Mutations in an 88-residue minibinder against a Kribbella macro domain-containing protein

The target was a macro domain-containing protein from Kribbella, possibly a single domain of it.

Target sequence: MPIIFQSPGTDLFHSGAQILVNPVNTRGVMGAGLARQFKRHYPGMFAAYRDRCRAGLVQIGAIDVHVIQDGLPSRVIIANFPTKEHWRHASQLQWIELGLVALRQMIIESHARSIAVPPLGCGLGGLDWDEVSSRIVQSMIPVAEIGIDVLLYPPAAP

Starting binder sequence: MTEEEKKLYKKKLKEFKKNFKKALKENVPEDMIGDGVKIDDNEPFPFFMENSVSYRFKDKKTGKLLSFNVYFDKDLNVLDAKLFDEDE

Computed backbone of the complex, before any changes:
């Protein structure tokens, strides 16, 4: 299965993917952009993320994992992907690369068959989408090769 | 998945269900939630990672939307469990 770029501006929350990636900081704030949408959709996830940040458990290079169980048979896994240490600071491409290694492992170990990946570190984080998307594609090739659907969500057109 | 992986997944799923239901019973009044919890055997789960699970339901008595969070270590031990009003 290929790695599939979605049309810019399409809604990650309607992807149907089993894993949704959420770009976060390590300070326990989901105040703007996509992270604020995740907080609105999944208040329980935000509470867990904030508790774990307060305990020092959300770190660059690791994935903060939360499961949504709505009493229906289906589950959604939220992969909180730290792209910043503080919401006011810039991202670094190396942090994205480290997080992608951890994300790849998490995908495989969860036995998920699909994942939706947003821009990582590109908006307020300042990283260039062309560079970031190249790193996402490279890291996800082994995931796609074993038949897992990787859906990339580009930033909205300027 | 290999047959070995399927067997381990089923074992972990059984352990998860047991520990989750125990946490629910200890922390959520029975008249609030009832017996409607169902966990699908075929859905992915990050069993080998520390994680948290949010179970969302309506309080049978008040109709209020609640979230029950259970915090697991990588061995599926319950570290904590909390009930939230999702409007707060």
């Amino acid at each position: 299965m290929p790695i599939i770029f979605q049309s810019p501006g399409t809604d990650l929350f309607h992807s149907g993917a089993q894993i949704l990636v959420n770009p976060v900081n390590t300070r326990g704030v989901m105040g703007a952009g996509l992270a604020r949408q995740f907080k609105r959709h999944y208040p329980g996830m935000f509470a867990a993320y904030r508790d774990r940040c307060r305990a020092g458990l959300v770190q660059i290079g690791a994935i903060d994992v939360h499961v949504i169980q709505d009493g229906l048979p289906s589950r959604v896994i939220i992969a909180n992907f730290p792209t910043k240490e503080h919401w006011r600071h810039a991202s670094q491409l190396q942090w994205i690369e480290l997080g992608l290694v951890a994300l790849r492992q998490m995908i495989i170990e969860s036995h998920a068959r699909s994942i939706a990946v947003p821009p990582l570190g590109c908006g307020l984080g300042g990283l260039d989408w062309d560079e970031v998307s190249s790193r996402i594609v490279q890291s996800m090739i082994p995931v796609a090769e074993i038949g897992i659907d990787v859906l990339l969500y580009p930033p909205a057109a300027p | 998945m290999t047959e070995e992986e399927k067997k381990l997944y089923k074992k972990k799923l059984k352990e998860f269900k047991k520990n989750f239901k125990k946490a629910l019973k200890e922390n959520v009044p029975e008249d609030m939630i009832g017996d409607g919890v169902k966990i699908d055997d075929n859905e992915p789960f990050p069993f080998f990672m520390e994680n948290s699970v949010s179970y969302r339901f309506k309080d049978k008595k008040t109709g209020k939307l609640l979230s029950f969070n259970v915090y697991f270590d990588k061995d599926l031990n319950v570290l904590d469990a909390k009930l939230f009003d999702e409007d707060e």

All structures and binding effects described here are computed estimates that await experimental confirmation.

In step 1, Y55Q in the binder's first strand was evaluated for its effect on binding, and the prediction was favorable. Tyrosine had rested against target Q69, whereas glutamine lay against target D70. Binder R56 also shifted its backbone hydrogen bond from Q69 to D70, and binder K38 gained one to Q69. The smaller, polar side chain may have suited this polar target loop better. The variant became the template for further mutation.

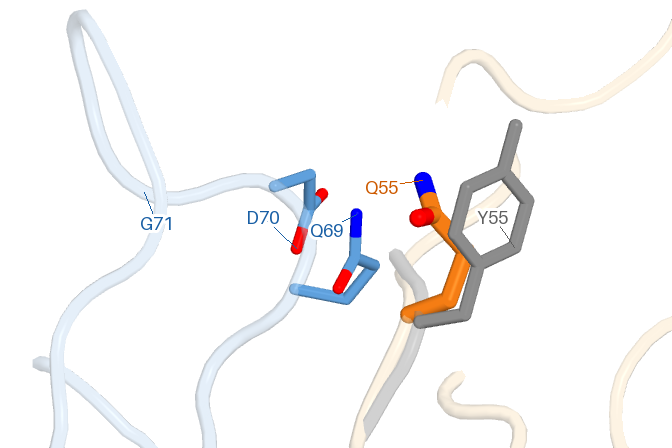
Y55Q beside target Q69, D70 and G71, with the old side chain in gray, the new one in orange and target residues in blue. Throughout, dashed lines are the polar contacts of just the one model drawn; only those that persist from model to model count as bonds in the text.

With the loop mutation F45L applied in step 2, predicted binding was enhanced. Leucine touched target V67 and R75 as phenylalanine had, although a backbone hydrogen bond to target S110 was absent from this model. The contacts did not explain the gain. F45L was carried forward.

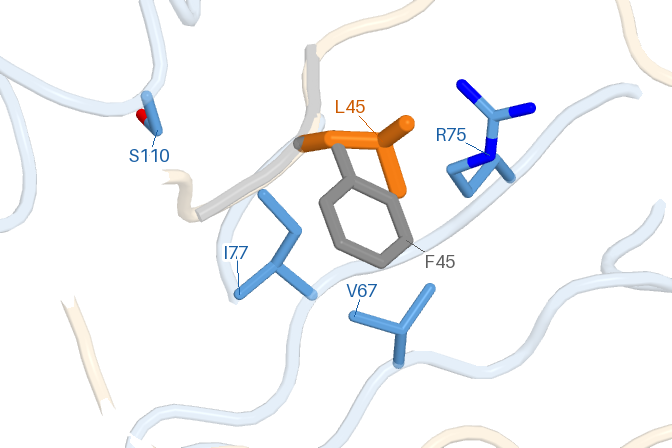
F45L with target V67, R75, I77 and S110.

In step 3, Y71W in the second strand made for a far worse predicted binder. Tyrosine had touched target A48 and hydrogen-bonded to target D51; tryptophan kept A48 but exchanged D51 for target R52. The larger ring may have fitted poorly against this helix. The template kept Y71.

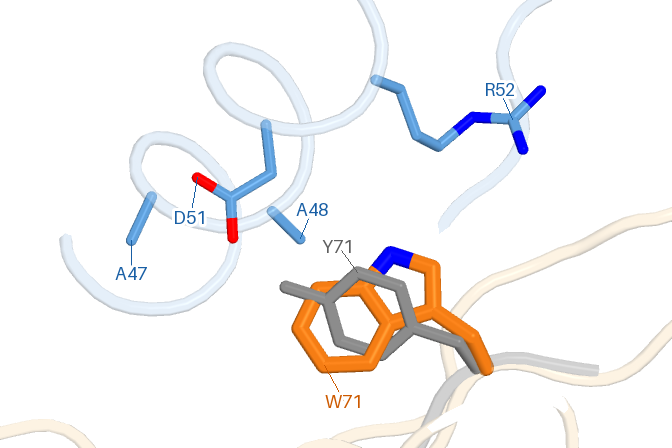
Y71W with target A47, A48, D51 and R52.

Step 4 evaluated F20N in the first helix, and the computed effect was strongly unfavorable. Neither residue made a steady target contact, but the salt bridge from binder R56 to target D70 disappeared. Replacing a large hydrophobic side chain may have disturbed the binder's own packing. F20 was retained.

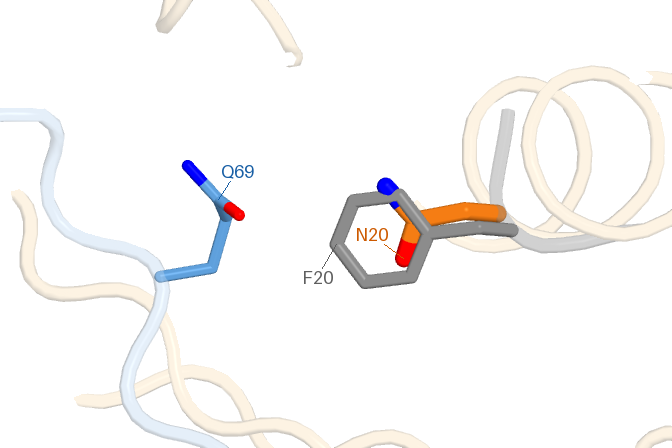
F20N with target Q69.

With F47V in a loop and N51F in the first strand applied in step 5, modelled binding improved. Binder position 47 had no steady target contact before or after. Binder N51 had touched only target V65, whereas phenylalanine covered both V65 and V67. A nonpolar ring plausibly suited these two valines, although the contributions of the mutations were not separated. Both entered the template.

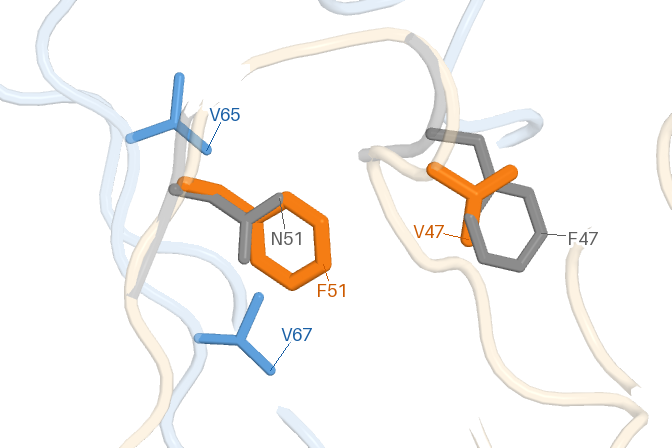
N51F and F47V with target V65 and V67.

In step 6, E5T in the first helix and S54Y in the first strand gave a weaker predicted binder. Binder position 5 stayed out of contact. Binder S54 had hydrogen-bonded to target H66; tyrosine lost those bonds while keeping the backbone pairing with target V67 and Q69 and spreading over target Y42 to M45 and I68. The site may favor a small hydroxyl side chain over broader contact, though E5T could have contributed. Neither was kept.

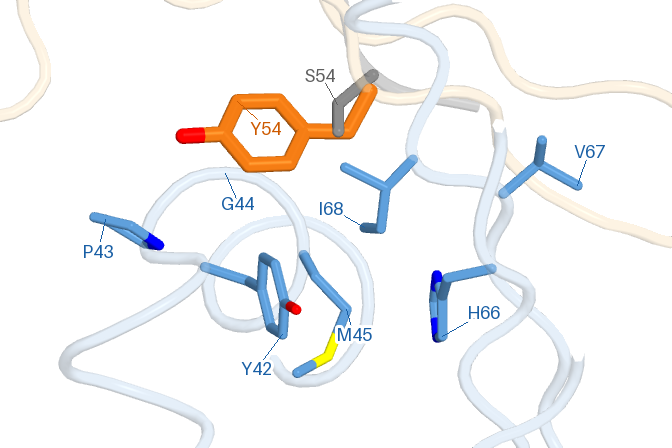
S54Y with target Y42 to M45 and H66 to I68.

Step 7 assessed P44Y in a loop with S52D in the first strand, and the prediction was unfavorable. Tyrosine preserved proline's contacts with target Q18, I77 and A112. Aspartate formed a salt bridge with target R52, but lost serine's hydrogen bonds to target H66 and sat near the like charge of target D64. Repulsion, the lost bonds or a less rigid loop could each have been responsible. The pair was discarded.

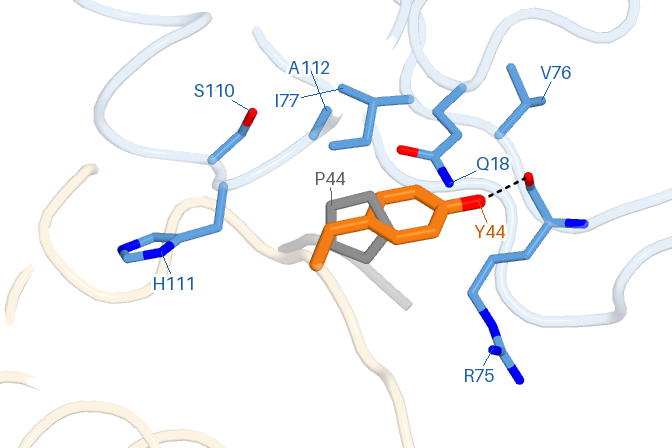
P44Y with target Q18, R75, I77 and A112 and nearby residues.

With F51M applied to the first strand in step 8, binding was predicted to be maintained. Methionine still touched target V65 but no longer reached V67, suggesting that covering both valines was not essential. The template retained F51.

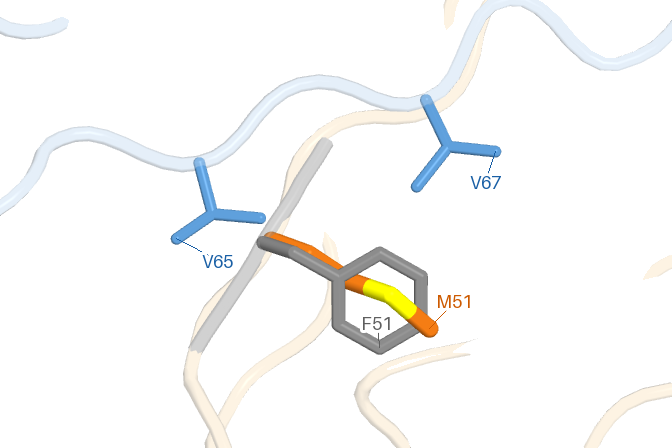
F51M with target V65 and V67.

In step 9, R56Q in the first strand and S67T in the second made for an essentially unchanged binder in the prediction. Glutamine gave up the salt bridge to target D70 but kept the backbone hydrogen bond, and threonine, like serine, only grazed target G44. The charge pair therefore seemed dispensable. Neither mutation was adopted.

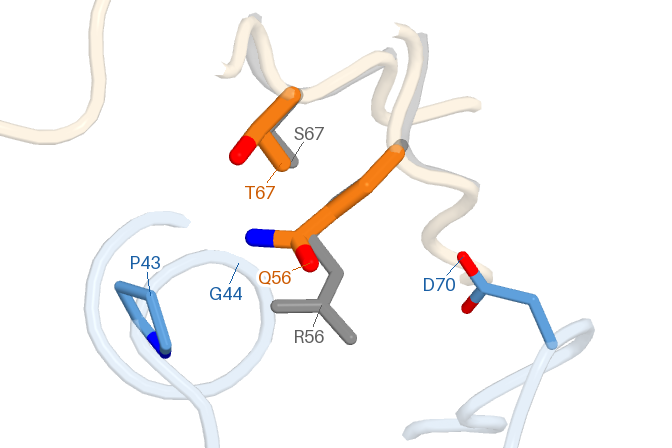
R56Q and S67T with target P43, G44 and D70.

Step 10 evaluated the reversion Q55Y, and the predicted effect was strongly unfavorable. Glutamine had touched target Q69 and D70, whereas tyrosine touched Q69 and G71. Binder R56 returned to backbone pairing with target Q69, and binder K38 lost its bond to that residue. This mirrored step 1, suggesting that position 55 influenced how the surrounding backbone met the target loop. Q55 stayed.

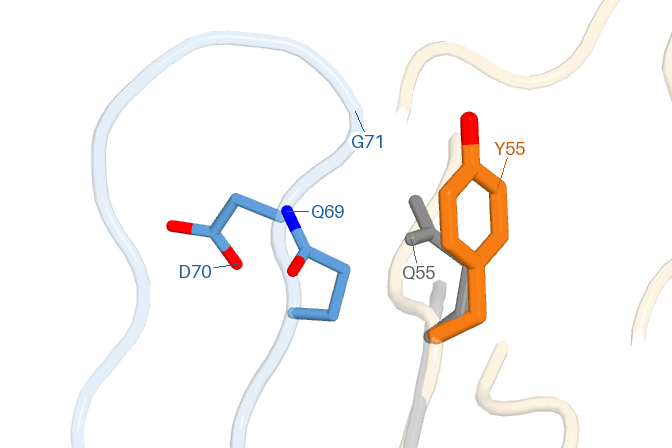
Q55Y with target Q69, D70 and G71.

With the loop mutation E43P applied in step 11, computed binding was about the same. Glutamate had lain against target S74 and R75 and hydrogen-bonded to the latter, while proline touched target H111 instead. New contacts from the binder's first helix to target Q69 and S110 may have offset the loss. The template was unchanged.

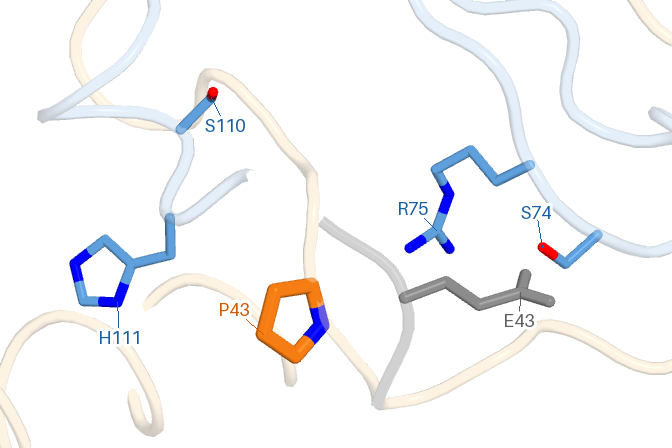
E43P with target S74, R75, S110 and H111.

In step 12, E5G in the first helix and S52F in the first strand yielded a worse predicted binder. Position 5 again made no steady contact. Phenylalanine lay against target A48, R52 and H66 and kept the strand pairing, but serine's hydrogen bonds to H66 were lost, as was the contact of binder V53 with target V67. The ring may have crowded the strand, or glycine may have destabilized the helix. Both were dropped.

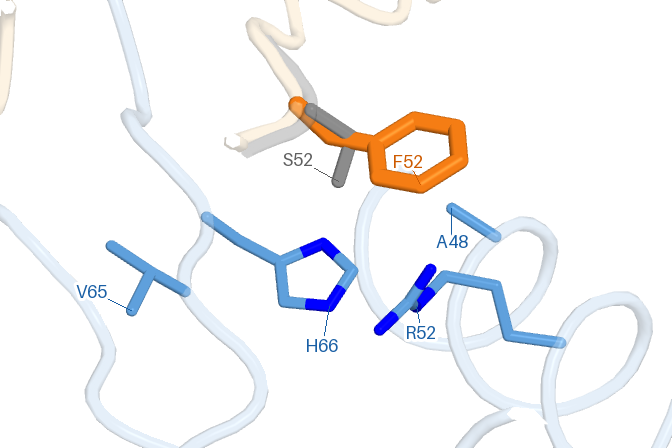
S52F with target A48, R52, V65 and H66.

Step 13 assessed the loop mutations P44L and E50V, and the prediction was strongly unfavorable. Leucine kept proline's packing partners, but neighboring binder L45 lost its backbone hydrogen bond to target S110, which the template had regained. Valine removed the salt bridge to target R52 and only brushed target V65. Either the loss of proline's rigidity or a branched nonpolar residue at position 50 could have unsettled the loop. Neither was retained.

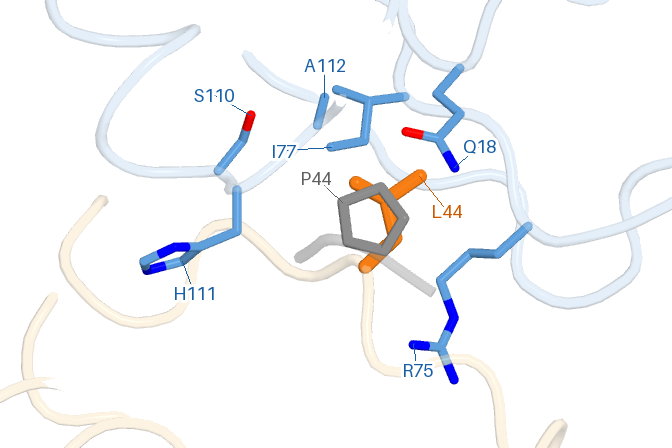
P44L with target Q18, R75, I77 and S110 to A112.

With E43D in a loop and Y71I in the second strand applied in step 14, predicted binding was maintained. Aspartate kept the hydrogen bonds to target R75 but no longer touched S74, and isoleucine gave up tyrosine's contacts with target A48 and D51. Unless E43D compensated, the earlier tryptophan penalty probably reflected bulk or shape more than the missing hydrogen bond. The template stayed as it was.

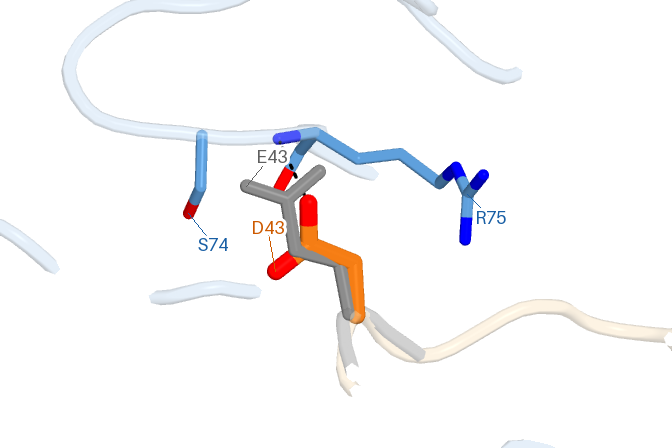
E43D with target S74 and R75.

In step 15, the loop mutations D40E and E50Q made for a comparable predicted binder. Binder position 40 went from a backbone hydrogen bond with target R75 to a marginal contact. Glutamine lost the salt bridge to target R52, which gained a hydrogen bond from binder S52. Loss of that bridge alone thus seemed unlikely to explain step 13. Neither mutation was adopted.

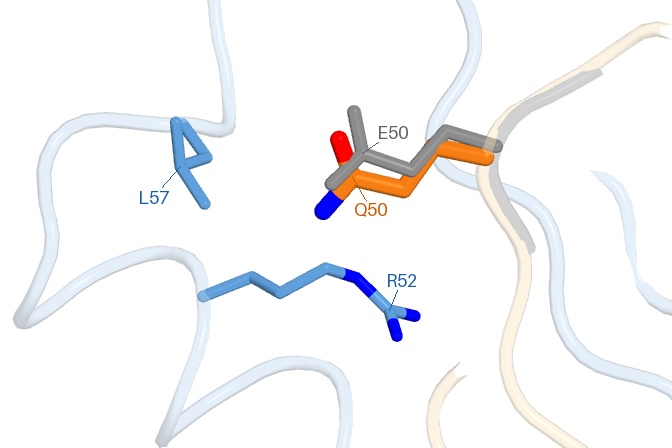
E50Q with target R52 and L57.

The best design was the template from step 5, carrying F45L, F47V, N51F and Y55Q. It was predicted to bind far better than the starting design, and its interface was modelled with confidence.

Final binder sequence: MTEEEKKLYKKKLKEFKKNFKKALKENVPEDMIGDGVKIDDNEPLPVFMEFSVSQRFKDKKTGKLLSFNVYFDKDLNVLDAKLFDEDE

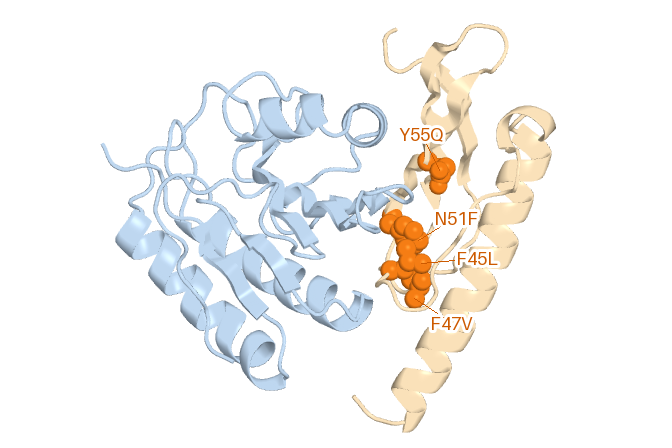
The final complex, with the target in pale blue, the binder in pale orange and side chains that differ from the start as orange spheres.

Overall, the predictions favored a binder strand paired through its backbone with target V65, V67 and Q69, with small serines at binder positions 52 and 54 hydrogen-bonding to target H66. Nonpolar binder residues L45, P46, M49, F51 and V53 covered the two target valines; leucine was preferred to phenylalanine at 45, and methionine served about as well as phenylalanine at 51. The best-supported preference was glutamine over tyrosine at binder position 55, beside target Q69 and D70. The salt bridges from binder E50 and R56 appeared replaceable. In the binder, the predictions disfavored tryptophan at 71 and asparagine in place of F20, along with every variant that replaced P44, S52 or S54, although those three were only changed alongside another mutation.